Substitutions in a nanobody against gamma-crystallin S

The surface this nanobody covered was a patch of beta strands and adjoining loops on gamma-crystallin S, a structural protein of the eye lens. It mixed hydrophobic side chains and exposed backbone with scattered charges.

Target: MSKTGAKSSGGQYKIQIFEKGDFSGQMHETTEDCPSIMEQFHMREINSCKVLEGAWIFHELPNYRGRQYLLDKKEYRKPIDWGATSPAVQSLRRIVE

Starting nanobody: QVQLQESGGGLVQAGGSLRLSCAASGSLYDDDIMGWYRQAPGKLRELVAAIDNPAQIHYADSVKGRFTISRDNAKNTVYLQMNSLKAEDTAVYYCNALRFIEGEEYRYWGQGTQVTVSS

Here is the predicted structure of the unmutated complex.
Amino acid sequence: MSKTGAKSSGGQYKIQIFEKGDFSGQMHETTEDCPSIMEQFHMREINSCKVLEGAWIFHELPNYRGRQYLLDKKEYRKPIDWGATSPAVQSLRRIVE
Amino acid sequence: QVQLQESGGGLVQAGGSLRLSCAASGSLYDDDIMGWYRQAPGKLRELVAAIDNPAQIHYADSVKGRFTISRDNAKNTVYLQMNSLKAEDTAVYYCNALRFIEGEEYRYWGQGTQVTVSS
């Protein structure tokens, strides 16, 4: 529905994804859905992340497929902190209202 | 494929409490993300709370500390306990199931239940 949710009051969606645990290694920030972190960011997996605004979903496979994990607005230092047993995340998207 | 039915809405004085229930008929998937949304007159619908399986939970900032979402998989029911209600919580509350099948998003909505908070 709202493709411009980032334009309303305050940054409506923002997440930082990190190559390594504890917010280290390669970092990328996005306010939009990402159907492939390999294609968009040249990242193979996510080992930590910070959700700065909004609610997000990590998906294990590209194009929003596979196991999925709900993320709250907080910091996740390792995959187990979002409920995963591995860092295999290949796509992510916002929960749009 | 799944039908959602909210209950528990009504009129309550500010500072009071209500408990909303959302009963699902049909099959919920283990990885469905269940949620509560609300819409006040003249406003956009907003996410209030979401819960996945097994236990990740999200709350909107405006309700954090006052509302609690929970899920009873045996009863196919999701709850929203609303405490310390304020006039700005007045809205129609909708239950939602968010499901991805082959990468495609599907949303299943209930009919909504009115919550009115009087001062």

All structures here were computed, and every binding outcome was a prediction from a modelled interface, never a measurement. Nanobody numbering runs sequentially along the chain.

At the start, the binder's CDR2 lay over target L70 and D72, while CDR3 reached target I57, H59, Y64, R65 and R93. Each step was compared with the baseline, the best design up to that point. All substitutions were in the binder.

1. Variant I33V/E105Y was predicted to be affinity-lowering. In CDR1, the shorter V33 lost its packing on target I57. In CDR3, Y105 gave up a salt bridge to target R93 but packed widely and hydrogen-bonded to target H59, Q68 and V96. The whole pose shifted, and the new contacts apparently did not compensate.

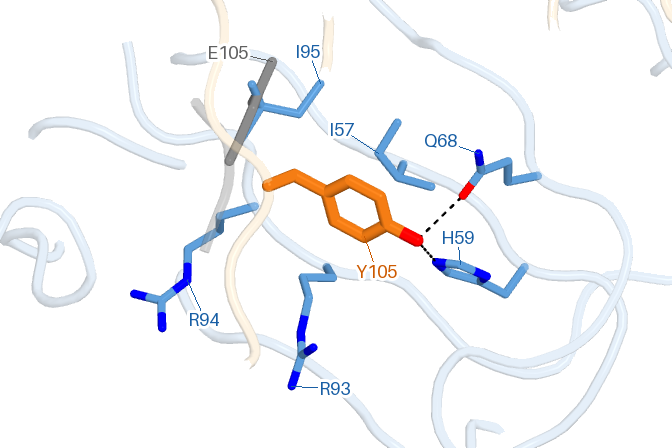
E105Y near target H59, Q68 and R93, with the old binder laid onto the new pose (old side chain gray, new orange, target residues blue). The close-ups each come from a single predicted structure, whose polar contacts are dashed; only those that persist from model to model count as bonds in the text.

2. As for D31W/D52N, the model had it binding much like the baseline. W31 in CDR1 lost the aspartate's contacts with target Q68. N52 in CDR2 still packed on target L70 but hydrogen-bonded to Q68 instead of the L70 backbone. Binder Q56 picked up that backbone bond, perhaps evening things out. Neither substitution was kept.

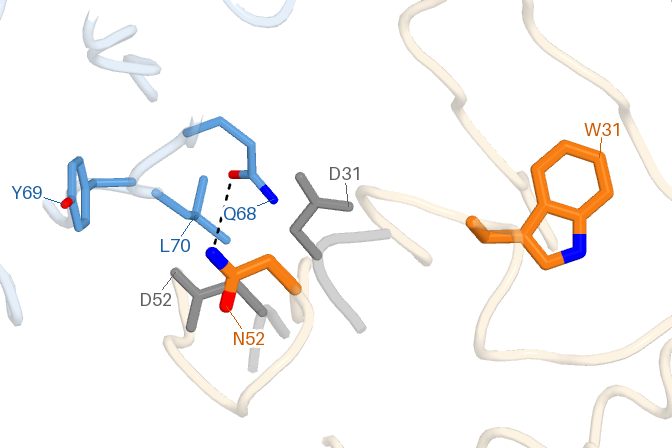
D52N and D31W with target Q68, Y69 and L70.

3. When Q56I and Y59S went into CDR2, predicted affinity fell. I56 still packed on target L70 but no longer on W82, and isoleucine has no polar group to offer the nearby backbone. Binder position 59 only grazed target D72 either way, although losing its ring could also have mattered.

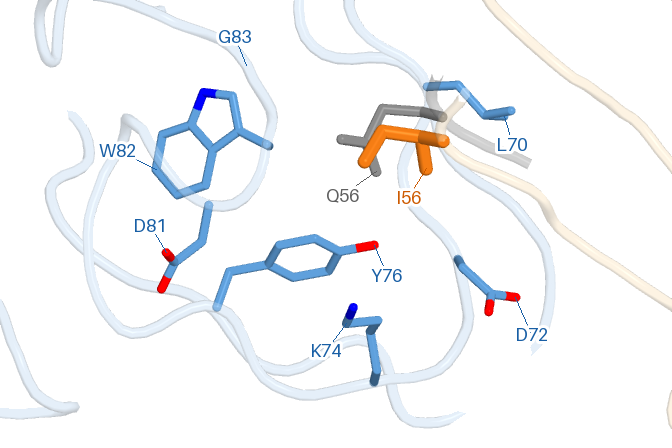
Q56I with target L70 and W82.

4. The computed call for L98F/G103D, both in CDR3, was a loss. F98 reached target I57, Q68 and R93, and D103 packed on target N63. However, binder F100 came off I57, and the salt bridge from binder D61 to target K73 disappeared. The added ring may have crowded its neighbour.

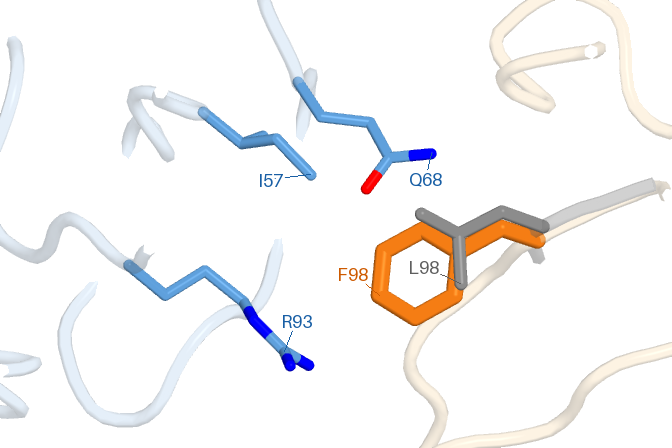
L98F with target I57, Q68 and R93.

5. Variant E102L/G103E came out as affinity-lowering in the model. Binder E102 had held target R65 through a salt bridge and a backbone hydrogen bond, whereas L102 made no lasting contact. E103 packed on target N63, so moving the acid one place along CDR3 did not restore the charge pair.

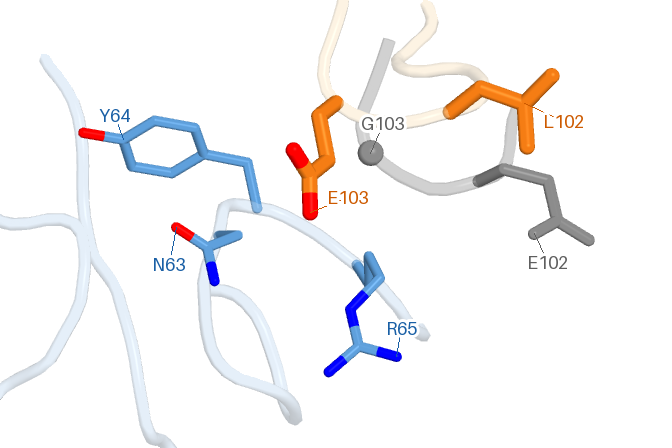
G103E and E102L with target N63, Y64 and R65.

6. Regarding L98F/F100V, predicted binding was much looser. Binder F100 had spanned target I57, H59, Y64 and R93, but V100 reached only H59 and Y64. F98 took over I57 and R93, yet two residues sharing the site seemed a poor replacement for one well-placed ring.

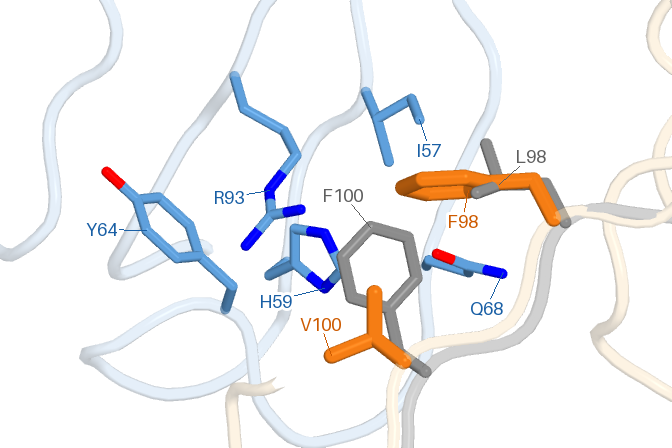
F100V and L98F with target I57, H59, Y64 and R93.

7. With I51V and L98F in the binder, modelled affinity dropped. Position 51 in CDR2 only brushed target L70 before and after. As in step 4, F98 settled on target I57, binder F100 lost it, and the bridge to target K73 went. The repeat supported crowding, although L98F was never tested alone.

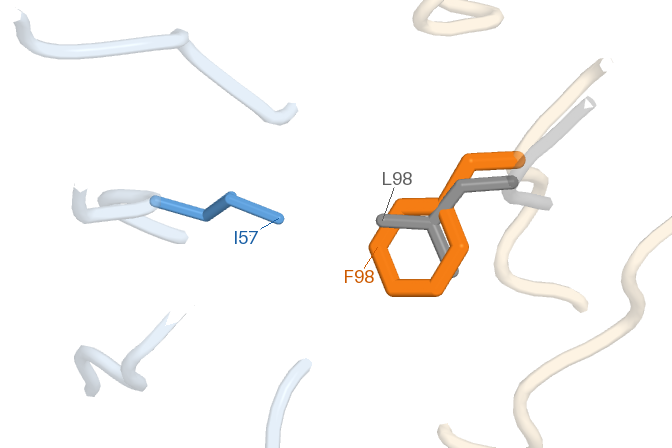
L98F beside target I57.

8. The predicted call for I51N/F100M was no change. N51 remained at the edge of target L70. M100 lost target I57 but kept H59, Y64 and R93, suggesting that a long, flexible hydrophobic chain could stand in for the ring. The baseline stayed as it was.

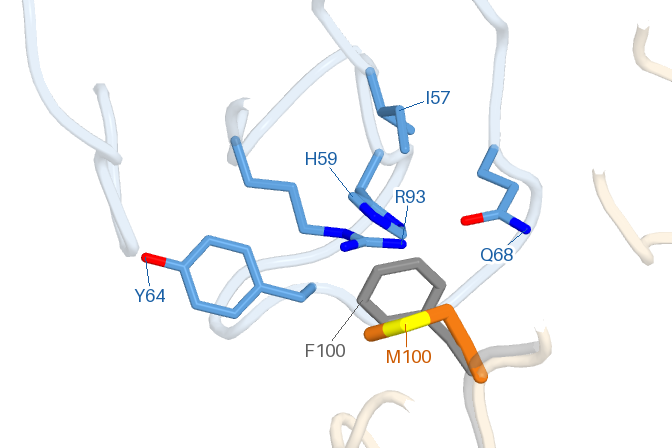
F100M with target I57, H59, Y64 and R93.

9. Variant H58R/F100I was predicted to be strongly affinity-lowering. In CDR2, R58 turned the histidine's hydrogen bond to target D72 into a salt bridge and added contacts with target G54, L70 and L71. I100 kept only target H59 and R93. As with valine, a beta-branched side chain probably filled this site badly, though the arginine may have contributed.

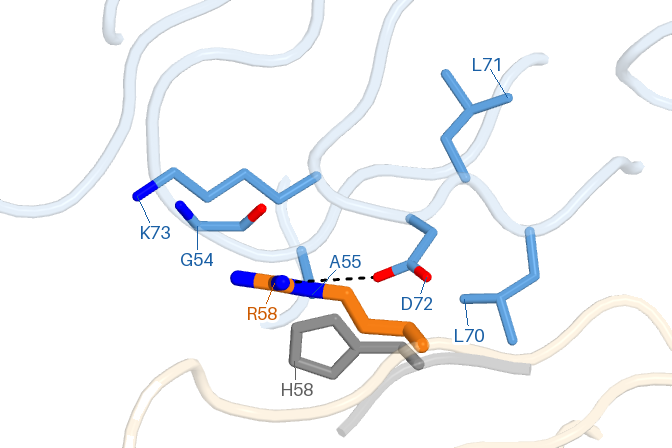
H58R with target G54, L70, L71 and D72.

10. As for H58L/F100E, it bound more loosely in the model. L58 packed on target A55, L70 and D72 but could not hydrogen-bond. E100 left target I57 and R93, kept H59 and Y64, and reached R65 and the G66 backbone. It formed no salt bridge to offset the lost hydrophobic packing.

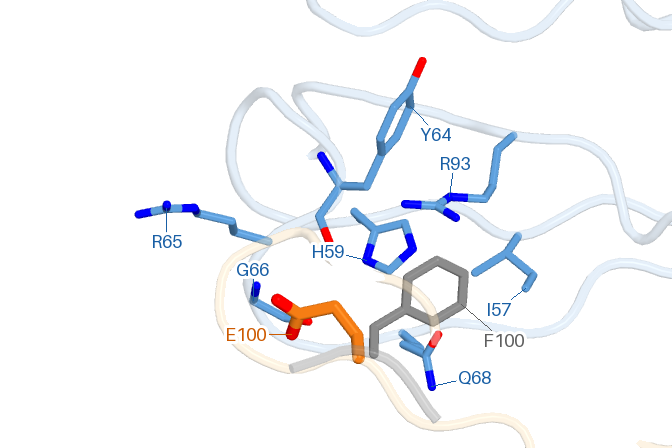
F100E with target H59, Y64, R65 and G66.

11. When H58T and F100W went in, predicted affinity fell sharply. The model could not place the binder reliably, so there were no new contacts to read. The pair altered the residues holding target D72 and the I57/H59 site at once, and their effects could not be separated.

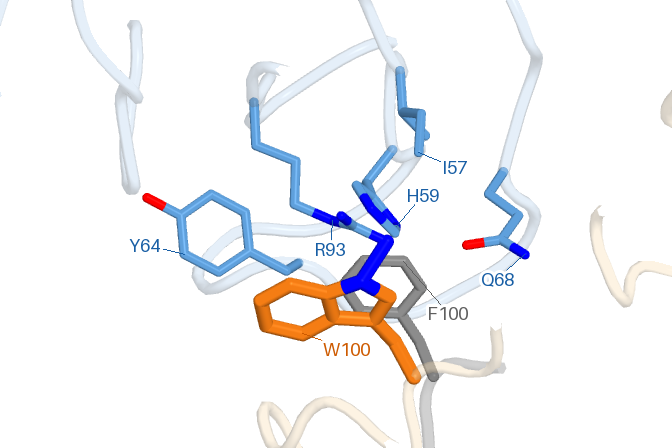
F100W with target I57, H59, Y64 and R93.

12. The modelled call for A50L/F100W was a loss. L50 in CDR2 kept target L70 and added I95. W100 packed on target I57, H59, Q68 and R93 but lost Y64, and the bridge to target K73 vanished. Tryptophan could thus fit, but two larger side chains may have disturbed how the binder sat.

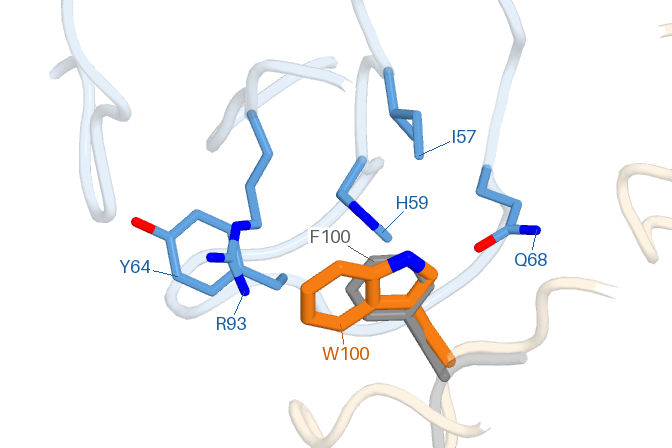
F100W among target I57, H59, Q68 and R93.

13. Variant Y29R/Q56N was predicted to be affinity-enhancing. N56 kept target L70 and exchanged packing on W82 for a hydrogen bond to its backbone, plausibly a good use of the shorter amide. Binder K64 also gained a salt bridge to target D72. Position 29 in CDR1 had no persistent contact either way, so its share was unclear. Both substitutions entered the baseline.

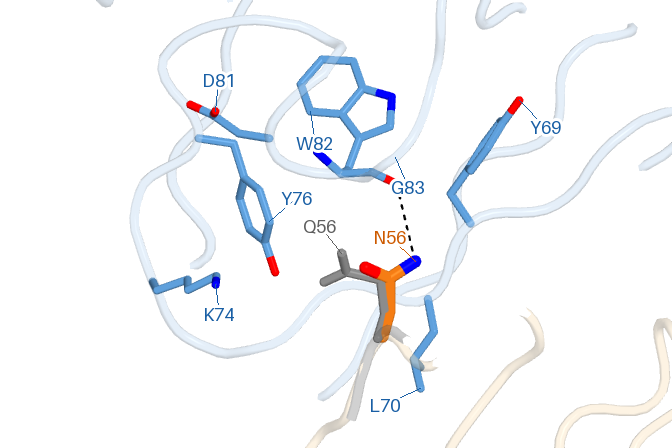
Q56N with target Y69, L70 and W82.

14. Regarding E105T/Y106E in CDR3, predicted binding was far looser than the new baseline. T105 reduced the salt bridge with target R93 to a hydrogen bond, and E106 lost the tyrosine's packing on target K3. The framework's bridges to target D72 and K73 also went. Together with step 1, this suggested that the acid belonged at binder position 105.

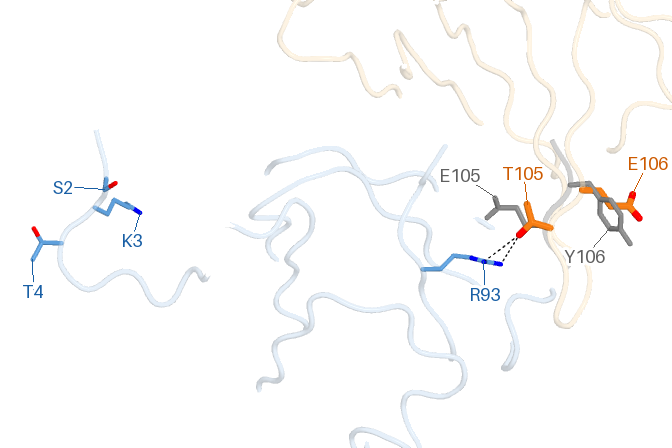
E105T and Y106E with target K3, T4 and R93.

15. With Y106H and Y108G in CDR3, computed affinity fell steeply. The tyrosines had packed on target K3 and M1, respectively, and neither replacement held on. Both framework salt bridges disappeared again. Contacts with a probably flexible N-terminus deserved caution, and the rings may also have supported the loop's shape.

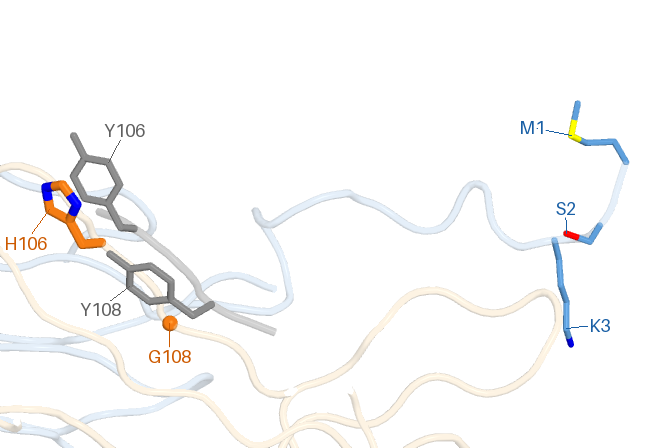
Y106H and Y108G with target M1, S2 and K3.

16. The predicted call for N56S/R107L was a large loss. S56 still packed on target L70 and hydrogen-bonded to the L70 and W82 backbones. L107, in CDR3, lost all of the arginine's contacts, with target S2, T4 and the V96 backbone. That made the arginine's removal the likelier cause, though it was not isolated.

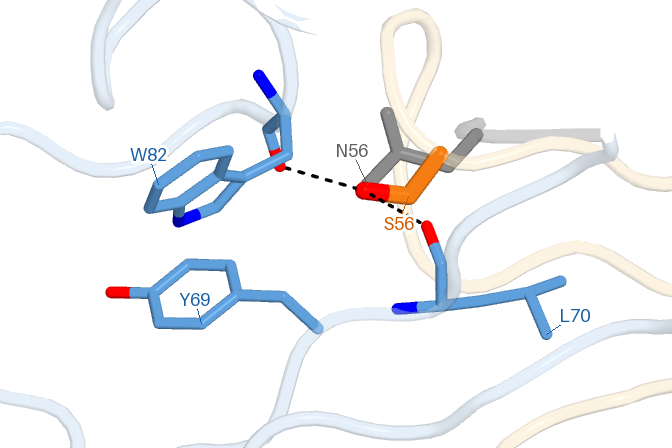
N56S with target Y69, L70 and W82.

17. Variant D52L/L98I came out as affinity-enhancing in the model. L52 gave up the hydrogen bond to the target L70 backbone but packed along Q68, Y69 and L70, and binder N56 took over that bond. Leucine plausibly suited this spot better than a partly buried charge. I98 packed on target I95 just as leucine had. Both substitutions were kept.

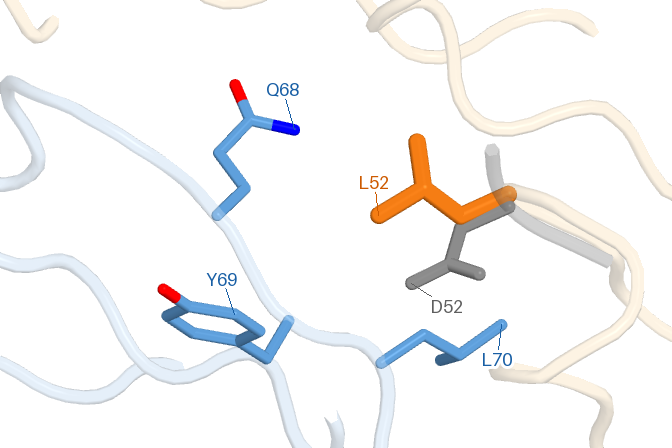
D52L with target Q68, Y69 and L70.

The best design carried Y29R, D52L, Q56N and L98I. It was predicted to bind far better than the start, with a confidently modelled interface.

Final nanobody: QVQLQESGGGLVQAGGSLRLSCAASGSLRDDDIMGWYRQAPGKLRELVAAILNPANIHYADSVKGRFTISRDNAKNTVYLQMNSLKAEDTAVYYCNAIRFIEGEEYRYWGQGTQVTVSS

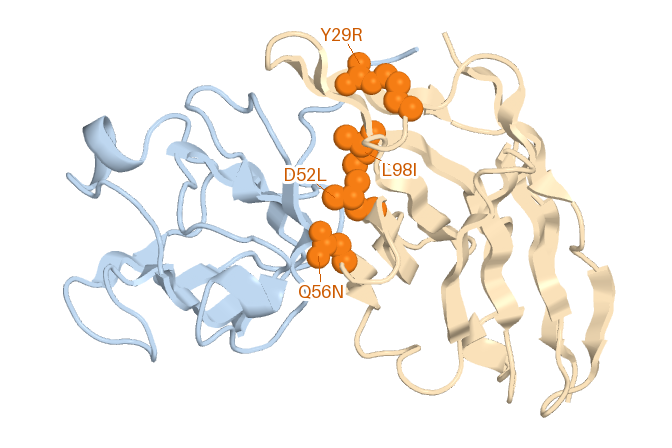
The final complex, with the target pale blue, the binder pale orange and side chains that differ from the start as orange spheres.

Since every substitution came paired, the preferences for this target remained inferences. In CDR2, the predictions favored leucine at 52 along target Q68 to L70, beside asparagine at 56 bonding to the L70 and W82 backbones. Histidine stayed at 58 against target D72, and no variant replacing it matched the baseline.

In CDR3, they favored phenylalanine at 100 against target H59, Y64 and R93, with methionine apparently tolerated, and an aliphatic residue at 98. Around that core, they favored glutamates at 102 and 105 facing target R65 and R93, tyrosines at 106 and 108, and arginine at 107 reaching the target V96 backbone. Framework D61 and K64 added charge pairs with target K73 and D72.

The predictions argued against phenylalanine at binder position 98, against beta-branched, acidic or oversized residues at 100, and against removing CDR3's charges or tyrosines. Extra contacts at one position often accompanied weaker predicted binding when established ones were lost elsewhere.